The target was ketopantoate hydroxymethyltransferase from Paenibacillus, or possibly one domain of it. Its binding site consisted mainly of β-strands and their adjoining loops.

Target sequence: MITSAFKNELAEYTAGRITKVSLNSGAYVITAFTVKQVDNGTVTLNYLIPLGAVATVNRVEVKSSTVTISDHPVSIPIATDTLIVQVISVEE

Starting binder, an 86-residue miniprotein: SLRLRVQIYVLQPPGLRRDPERERRFVEVASELAREAARDPEARRRFRERLRARLRANPSLRPLADRVEFRPIEDDEEEDLARVLQ

A model of the two together, with the target as the first chain:
Amino acid sequence: MITSAFKNELAEYTAGRITKVSLNSGAYVITAFTVKQVDNGTVTLNYLIPLGAVATVNRVEVKSSTVTISDHPVSIPIATDTLIVQVISVEE
Amino acid sequence: SLRLRVQIYVLQPPGLRRDPERERRFVEVASELAREAARDPEARRRFRERLRARLRANPSLRPLADRVEFRPIEDDEEEDLARVLQ
């Protein structure tokens, strides 16, 4: 059984590894996050996608300098400036 | 074994970037609610409702209450919940 304290240490490590979010396989890259924060085994990652960056986000990759930490297909039309709140939880 | 579960909340409030102070306060409220939603399926189901209530309660944020989107990443937990309900 993995303790809450250790799950939070893993979340801190994960947050420390995140350097960017890549949208649509690199068509738009975010390196400036309005929030990157860890609480109770969870990383909260907020960023702005300005109107005109991409018409629709089809793929979201959270990356370190060396690896892709998460990679998700999505379908998010960008009709205006958009705030993304991304929550990454360590789970058993 | 351990895994990372990812949830994405899409928020398109009009004019957010025009007022940095309002932007910061909005982000703070949205982040708090997103963290609660990650831990609580009831809070997740009511994310848009809860966000609007919090925005309306704060006079400086109230004009933004009209536009909230919630768009979770598809994951096994929704499927697992469906199997439990059988």

The binder's first strand paired with the target strand running from Leu83 to Glu91, and its first helix lay across the neighbouring surface. All structures and binding effects described here were computed, and none was measured in an experiment. Each mutant carried one or more swaps in the binder and was compared with the parent sequence, the best design up to that point.

## Mutant 1

As far as predicted binding went, Y9W with R71K was neutral. In the binder's first strand, Trp9 kept tyrosine's backbone hydrogen bond and packing with target Val85, but lost touch with target Val87. In the second strand, Lys71 bonded to the backbone of target Ser75 just as arginine had. The parent sequence was retained.

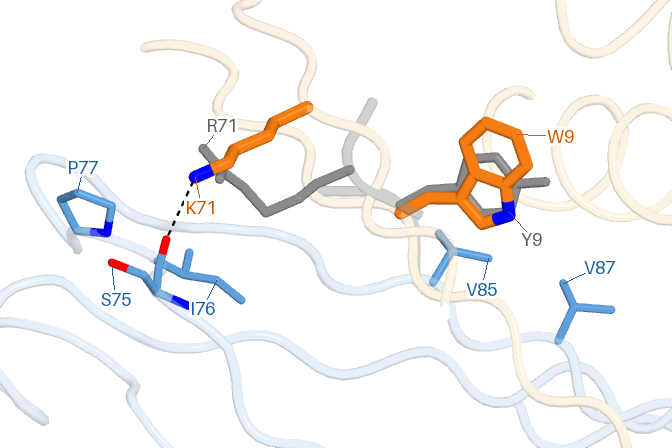
Y9W and R71K near target Ser75, Val85 and Val87, with old side chains gray, new ones orange and target residues blue. Throughout, dashed lines are the polar contacts of just the one model drawn; the text goes by what most predictions agree on, which may be fewer bonds.

## Mutant 2

Consider F26Y, which neither raised nor lowered the predicted affinity. In the binder's first helix, tyrosine rested on target Leu83 as phenylalanine had. The ring appeared to be what mattered, and the swap was not kept.

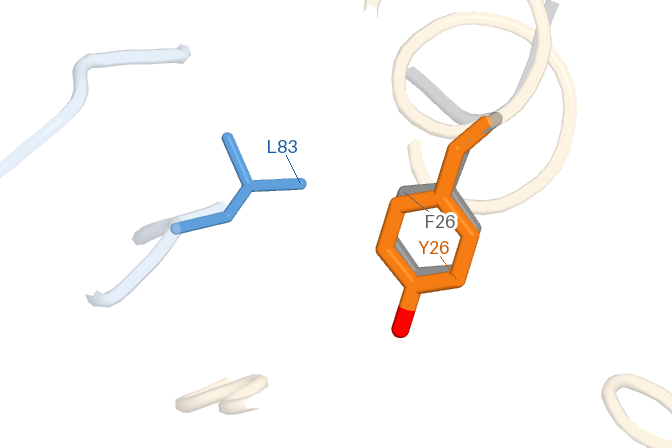
F26Y beside target Leu83.

## Mutant 3

With I8Y and V10H, the binder was predicted to rank below the parent sequence. Tyr8 reached beyond target Gln86 to Val60 and His72, hydrogen-bonding to the latter. His10, however, touched only target Ile76, whereas valine had also packed against Ile84. The binder's Tyr9 and Leu11 lost packing too, suggesting that the larger side chains disturbed the strand's fit.

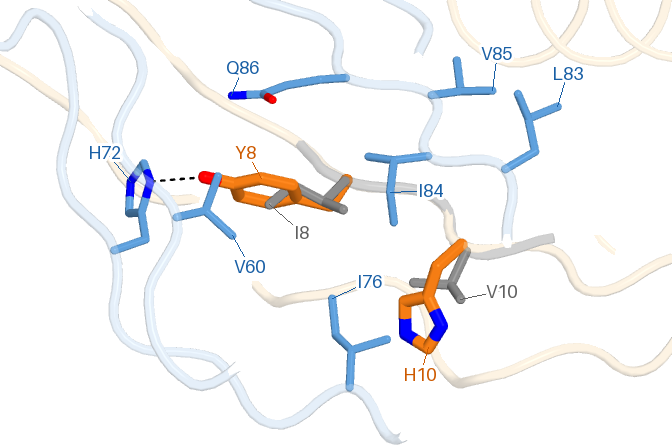
I8Y and V10H among target Val60, His72, Ile76, Ile84 and Gln86.

## Mutant 4

This mutant combined Q12M, F26Q, S31F and R39L, and its modelled binding was greatly diminished. Met12 could not reproduce glutamine's hydrogen bonds to target Thr82 and the Pro77 backbone, and Gln26 left target Leu83. Phe31 traded a bond to target Asn46 for packing on Val35, Gln37 and Thr44, while Leu39 met target Asn40. The binder's Arg17 also lost its salt bridge to target Asp81. No single swap could be blamed.

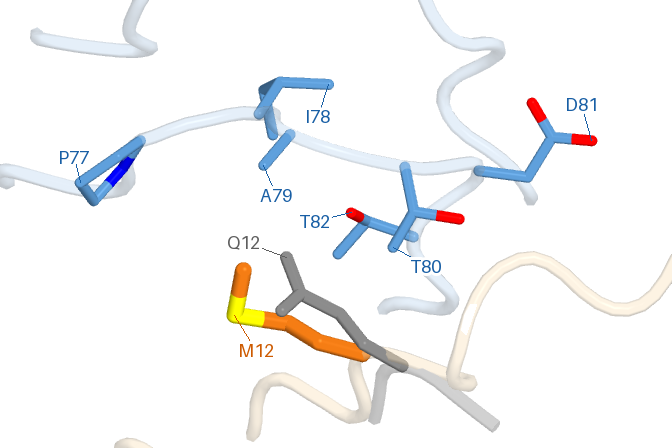
Q12M beside target Pro77, Thr80 and Thr82.

## Mutant 5

For predicted binding, the combination of L2W, L4F, L11K and F26Y was highly detrimental. No reliable bound arrangement emerged, so the new contacts could not be read. The binder's three leucines had covered target Ile2, Ile88, Val90 and Leu83. Since F26Y alone had been tolerated, added bulk or charge at these hydrophobic spots was the likelier cause.

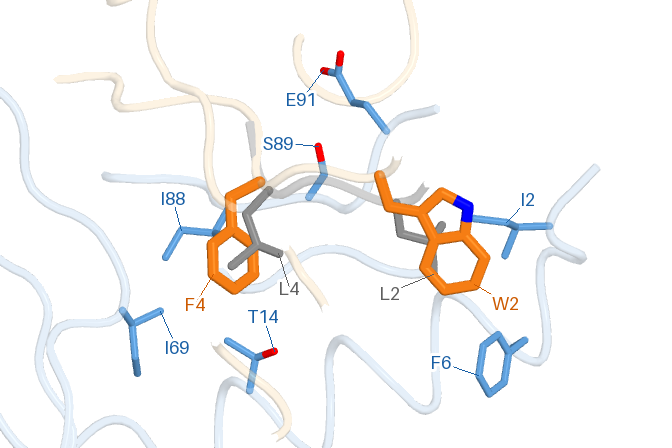
L2W and L4F near target Ile2, Ile88 and Glu91.

## Mutant 6

Consider Q12S, R17S, E23H and A82S, which together left the predicted affinity about level. Ser12 gave up glutamine's hydrogen bonds, and Ser17 gave up the salt bridge to target Asp81. His23 only grazed the target, and Ser82 made no lasting contact. Either the lost bonds were dispensable or gains elsewhere offset them, such as a salt bridge from binder Arg39 to target Asp39. The parent sequence stood.

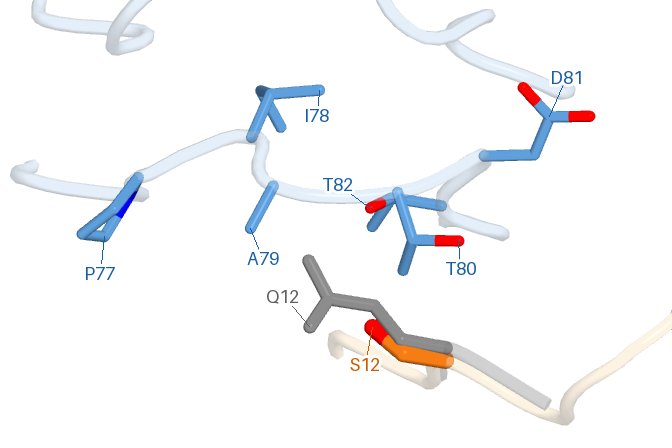
Q12S beside target Pro77, Thr80, Asp81 and Thr82.

## Mutant 7

With R3Q, the binder was expected to rank alongside the parent sequence. Both residues held target Glu91 through the backbone, a bond that needs no particular side chain. The swap was not adopted.

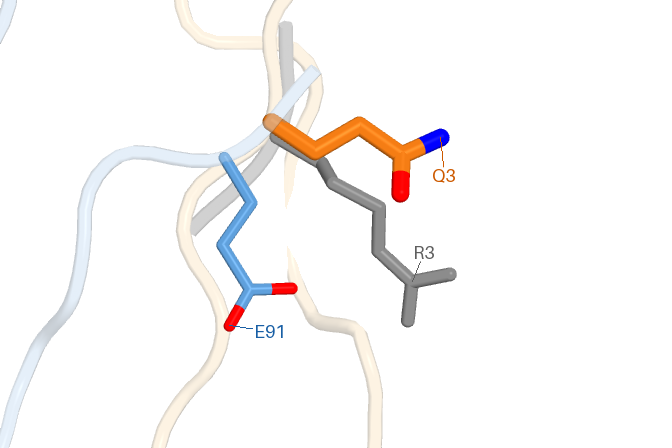
R3Q beside target Glu91.

## Mutant 8

Here L4E, Y9F, Q12G and R35N were combined, and predicted binding fell sharply. The binder shifted on the target. Glu4 put a charge against target Ile88 and lost Val90, Phe9 lost its backbone bond to target Val85, and Gly12 barely reached target Thr80. Loosening both ends of the strand plausibly outweighed the new bond from Asn35 to target Thr44.

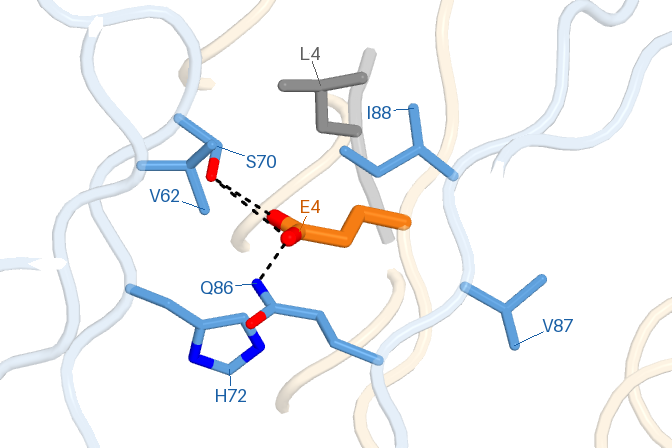
L4E near target Val87 and Ile88, with the old binder laid onto the new pose.

## Mutant 9

In terms of modelled binding, R17K, F26R, A30I and A38E were together very harmful. Lys17 lost arginine's hold on target Leu48 and Asp81, and Arg26 barely met target Leu83. Ile30 gained packing on target Leu83 and Val85, and Glu38 bonded to target Thr42 and Ser89. These gains apparently could not make up for the losses, which included replacing an aromatic ring with a charge.

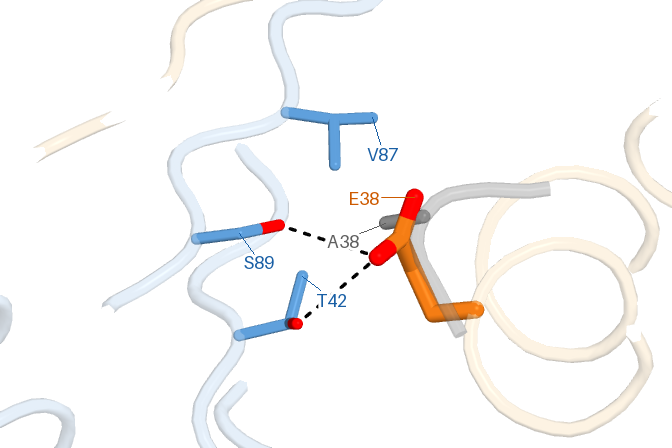
A38E near target Thr42, Val87 and Ser89, with the old binder laid onto the new pose.

## Mutant 10

Consider P13V, which raised the predicted affinity. Proline, in the loop just after the binder's first strand, had made no stable contact, whereas valine formed a backbone hydrogen bond with target Asp81. Unlike proline, valine has an amide hydrogen to donate, which probably let the strand pairing extend. The gain came despite the loss of binder Arg17's salt bridge, and this mutant became the parent sequence.

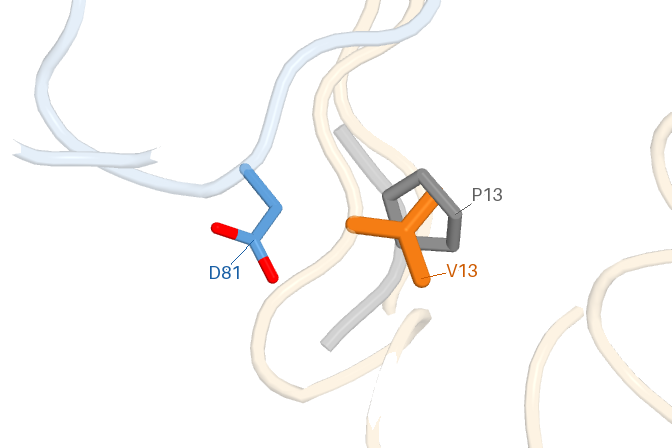
P13V beside target Asp81.

## Mutant 11

With L4F, L11A, A30V and A38R, the binder fell below the parent sequence in predicted binding. Phe4 added a contact with target Thr14, Val30 met target Val85, and Arg38 left target Val87 to bond with Asn40 and Thr42. Ala11 kept its backbone bond to target Leu83 but was too short to pack against it, one possible source of the decline.

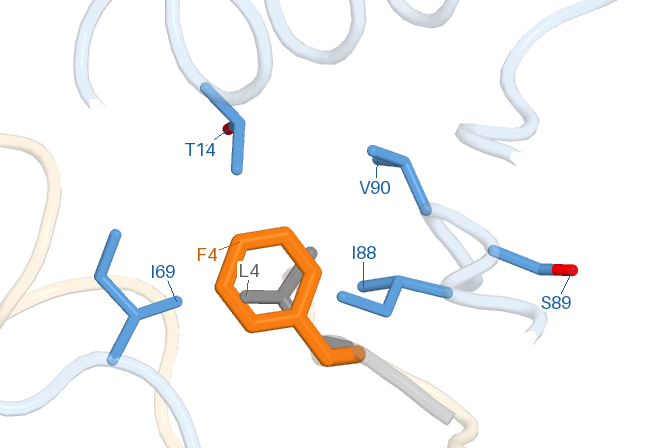
L4F among target Thr14, Ile88 and Val90.

## Mutant 12

This mutant paired Y9F with E23D, and its computed binding was enhanced. Phe9 kept tyrosine's backbone bond to target Val85 and its packing on Val87, while the shorter Asp23 withdrew from target Leu48. These contacts did not explain the gain. Both swaps passed into the new parent sequence.

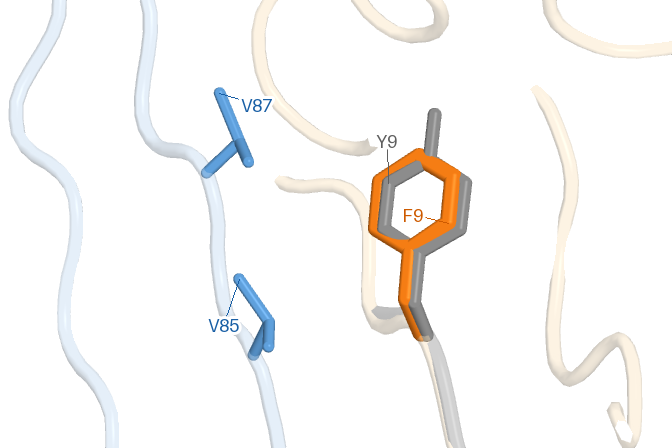
Y9F beside target Val85 and Val87.

## Mutant 13

As far as predicted binding went, Q7D, F9V, L11Y and L16Y were severely detrimental. All three altered strand residues kept their backbone bonds, but Val9 no longer reached target Val87. Tyr11 still lay on target Leu83, whereas Tyr16 lost leucine's contact with target Leu48. The bond from binder Val13 to target Asp81 also vanished, suggesting that the loop had been displaced.

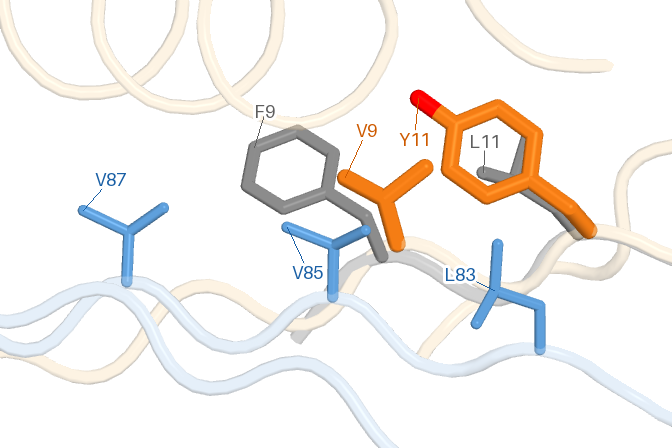
L11Y and F9V beside target Leu83, Val85 and Val87.

## Mutant 14

Consider S31Y, after which the expected affinity was about the same. This helix position exchanged serine's hydrogen bond to target Asn46 for ring packing on Val35, Gln37 and Thr44. The trade seemed even, and serine stayed.

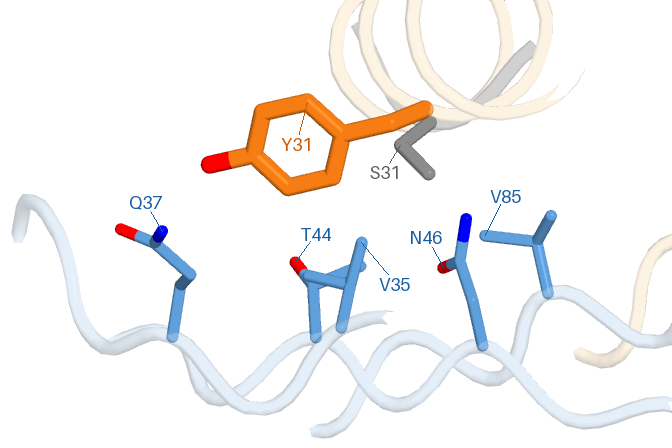
S31Y among target Val35, Gln37, Thr44 and Asn46.

## Mutant 15

With F26D, the binder was predicted to rank below the parent sequence. Aspartate, short and charged, lost the ring's packing on target Leu83, and binder Val13 lost its backbone bond to target Asp81. Taken with the tolerated F26Y, this suggested that an aromatic ring here both covered the leucine and steadied the binder's loop.

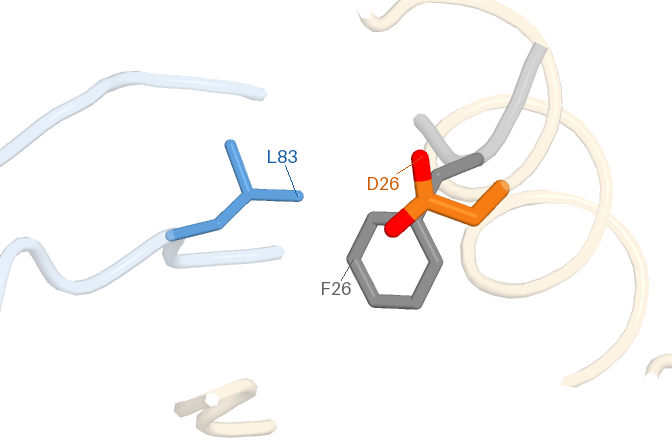
F26D beside target Leu83.

## Mutant 16

This mutant carried R3H, and its modelled binding was preserved. Histidine, like glutamine earlier, maintained the backbone bond to target Glu91. The parent sequence kept its arginine.

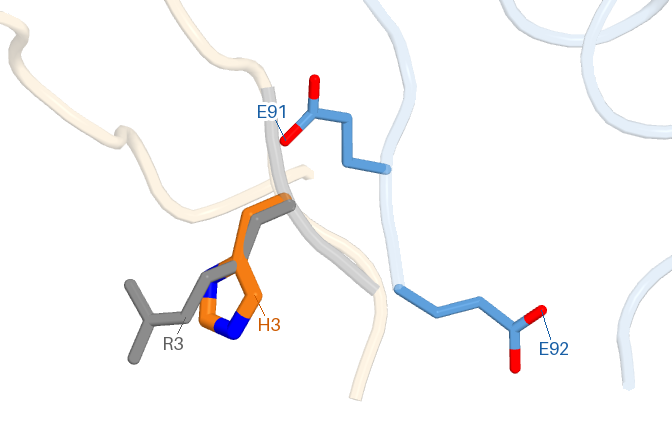
R3H beside target Glu91 and Glu92.

## Mutant 17

For predicted binding, I8T, R17S, D23H and V27A were together beneficial. Thr8 lost touch with target His72 but hydrogen-bonded to Gln86. Ser17 left target Leu48 and bonded to Asp81 through both backbone and side chain. His23 bonded to target Thr34 and packed on Leu48, while Ala27 touched target Thr34 and Leu83 and made a backbone bond to Asn46.

The smaller alanine may have let the helix settle closer, although no swap was isolated. R17S and His23 had appeared without benefit in mutant 6, so context probably mattered. All four swaps entered the parent sequence.

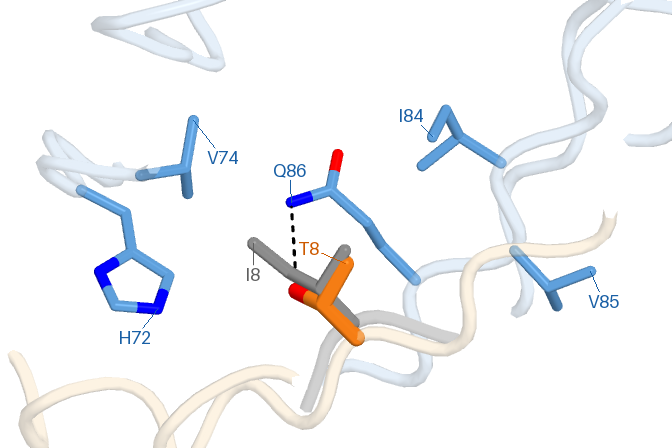
I8T near target His72, Ile84 and Gln86.

## Mutant 18

Consider P14K, R18N, A27E and A38R, which lowered the predicted affinity. Lys14 weakened proline's contact with target Thr80, and Asn18, like arginine before it, made no stable contact. Glu27 bonded to target Thr34 and Asn46, and Arg38 to target Thr42. However, binder His23 lost its bond to target Thr34 and its packing on Leu48, perhaps crowded out by the glutamate.

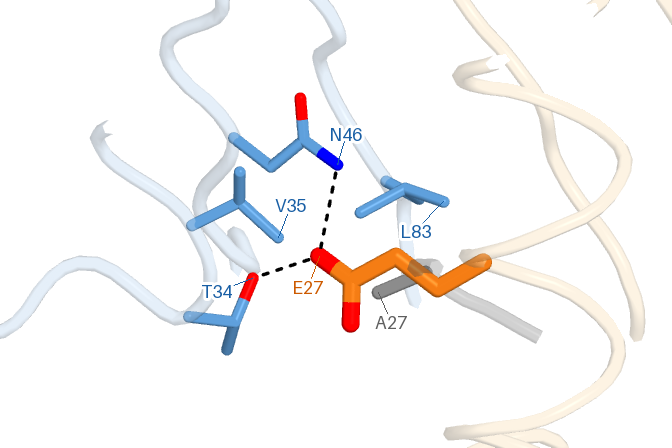
A27E among target Thr34, Val35, Asn46 and Leu83.

## What the predictions favored

Mutant 17 was the best design, predicted to bind far better than the starting binder and with a confidently modelled interface. It differed from the start by I8T, Y9F, P13V, R17S, E23H and V27A.

Final sequence: SLRLRVQTFVLQVPGLSRDPERHRRFAEVASELAREAARDPEARRRFRERLRARLRANPSLRPLADRVEFRPIEDDEEEDLARVLQ

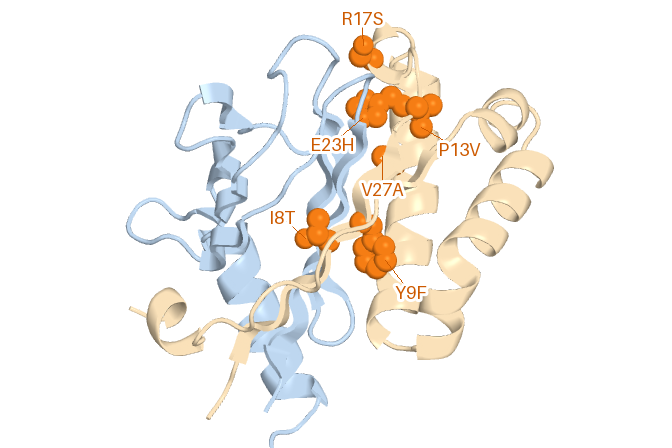
The final complex, with the target pale blue, the binder pale orange and side chains that differ from the start as orange spheres.

The predictions favored a binder strand paired with the target from Glu91 to Asp81, with valine rather than proline at binder position 13 completing the run. Binder position 3 accepted varied side chains. The best designs kept hydrophobic residues along the strand: Leu4 against target Ile88 and Val90, an aromatic ring at position 9 over target Val87, Val10 against target Ile76 and Ile84, and Leu11 on target Leu83.

The helix favored an aromatic ring at position 26, also on target Leu83. Around this core, the binder's polar Thr8, Ser17 and His23, bonding to target Gln86, Asp81 and Thr34, were favored as a group with the small Ala27.

The clearest thing to avoid was replacing the binder's Phe26 with aspartate. Mutants that replaced its Leu4 or Leu11, or put a long charged residue at Ala38, also fared worse, though always with other swaps present. Extra hydrogen bonds did not rescue designs that lost their hydrophobic packing.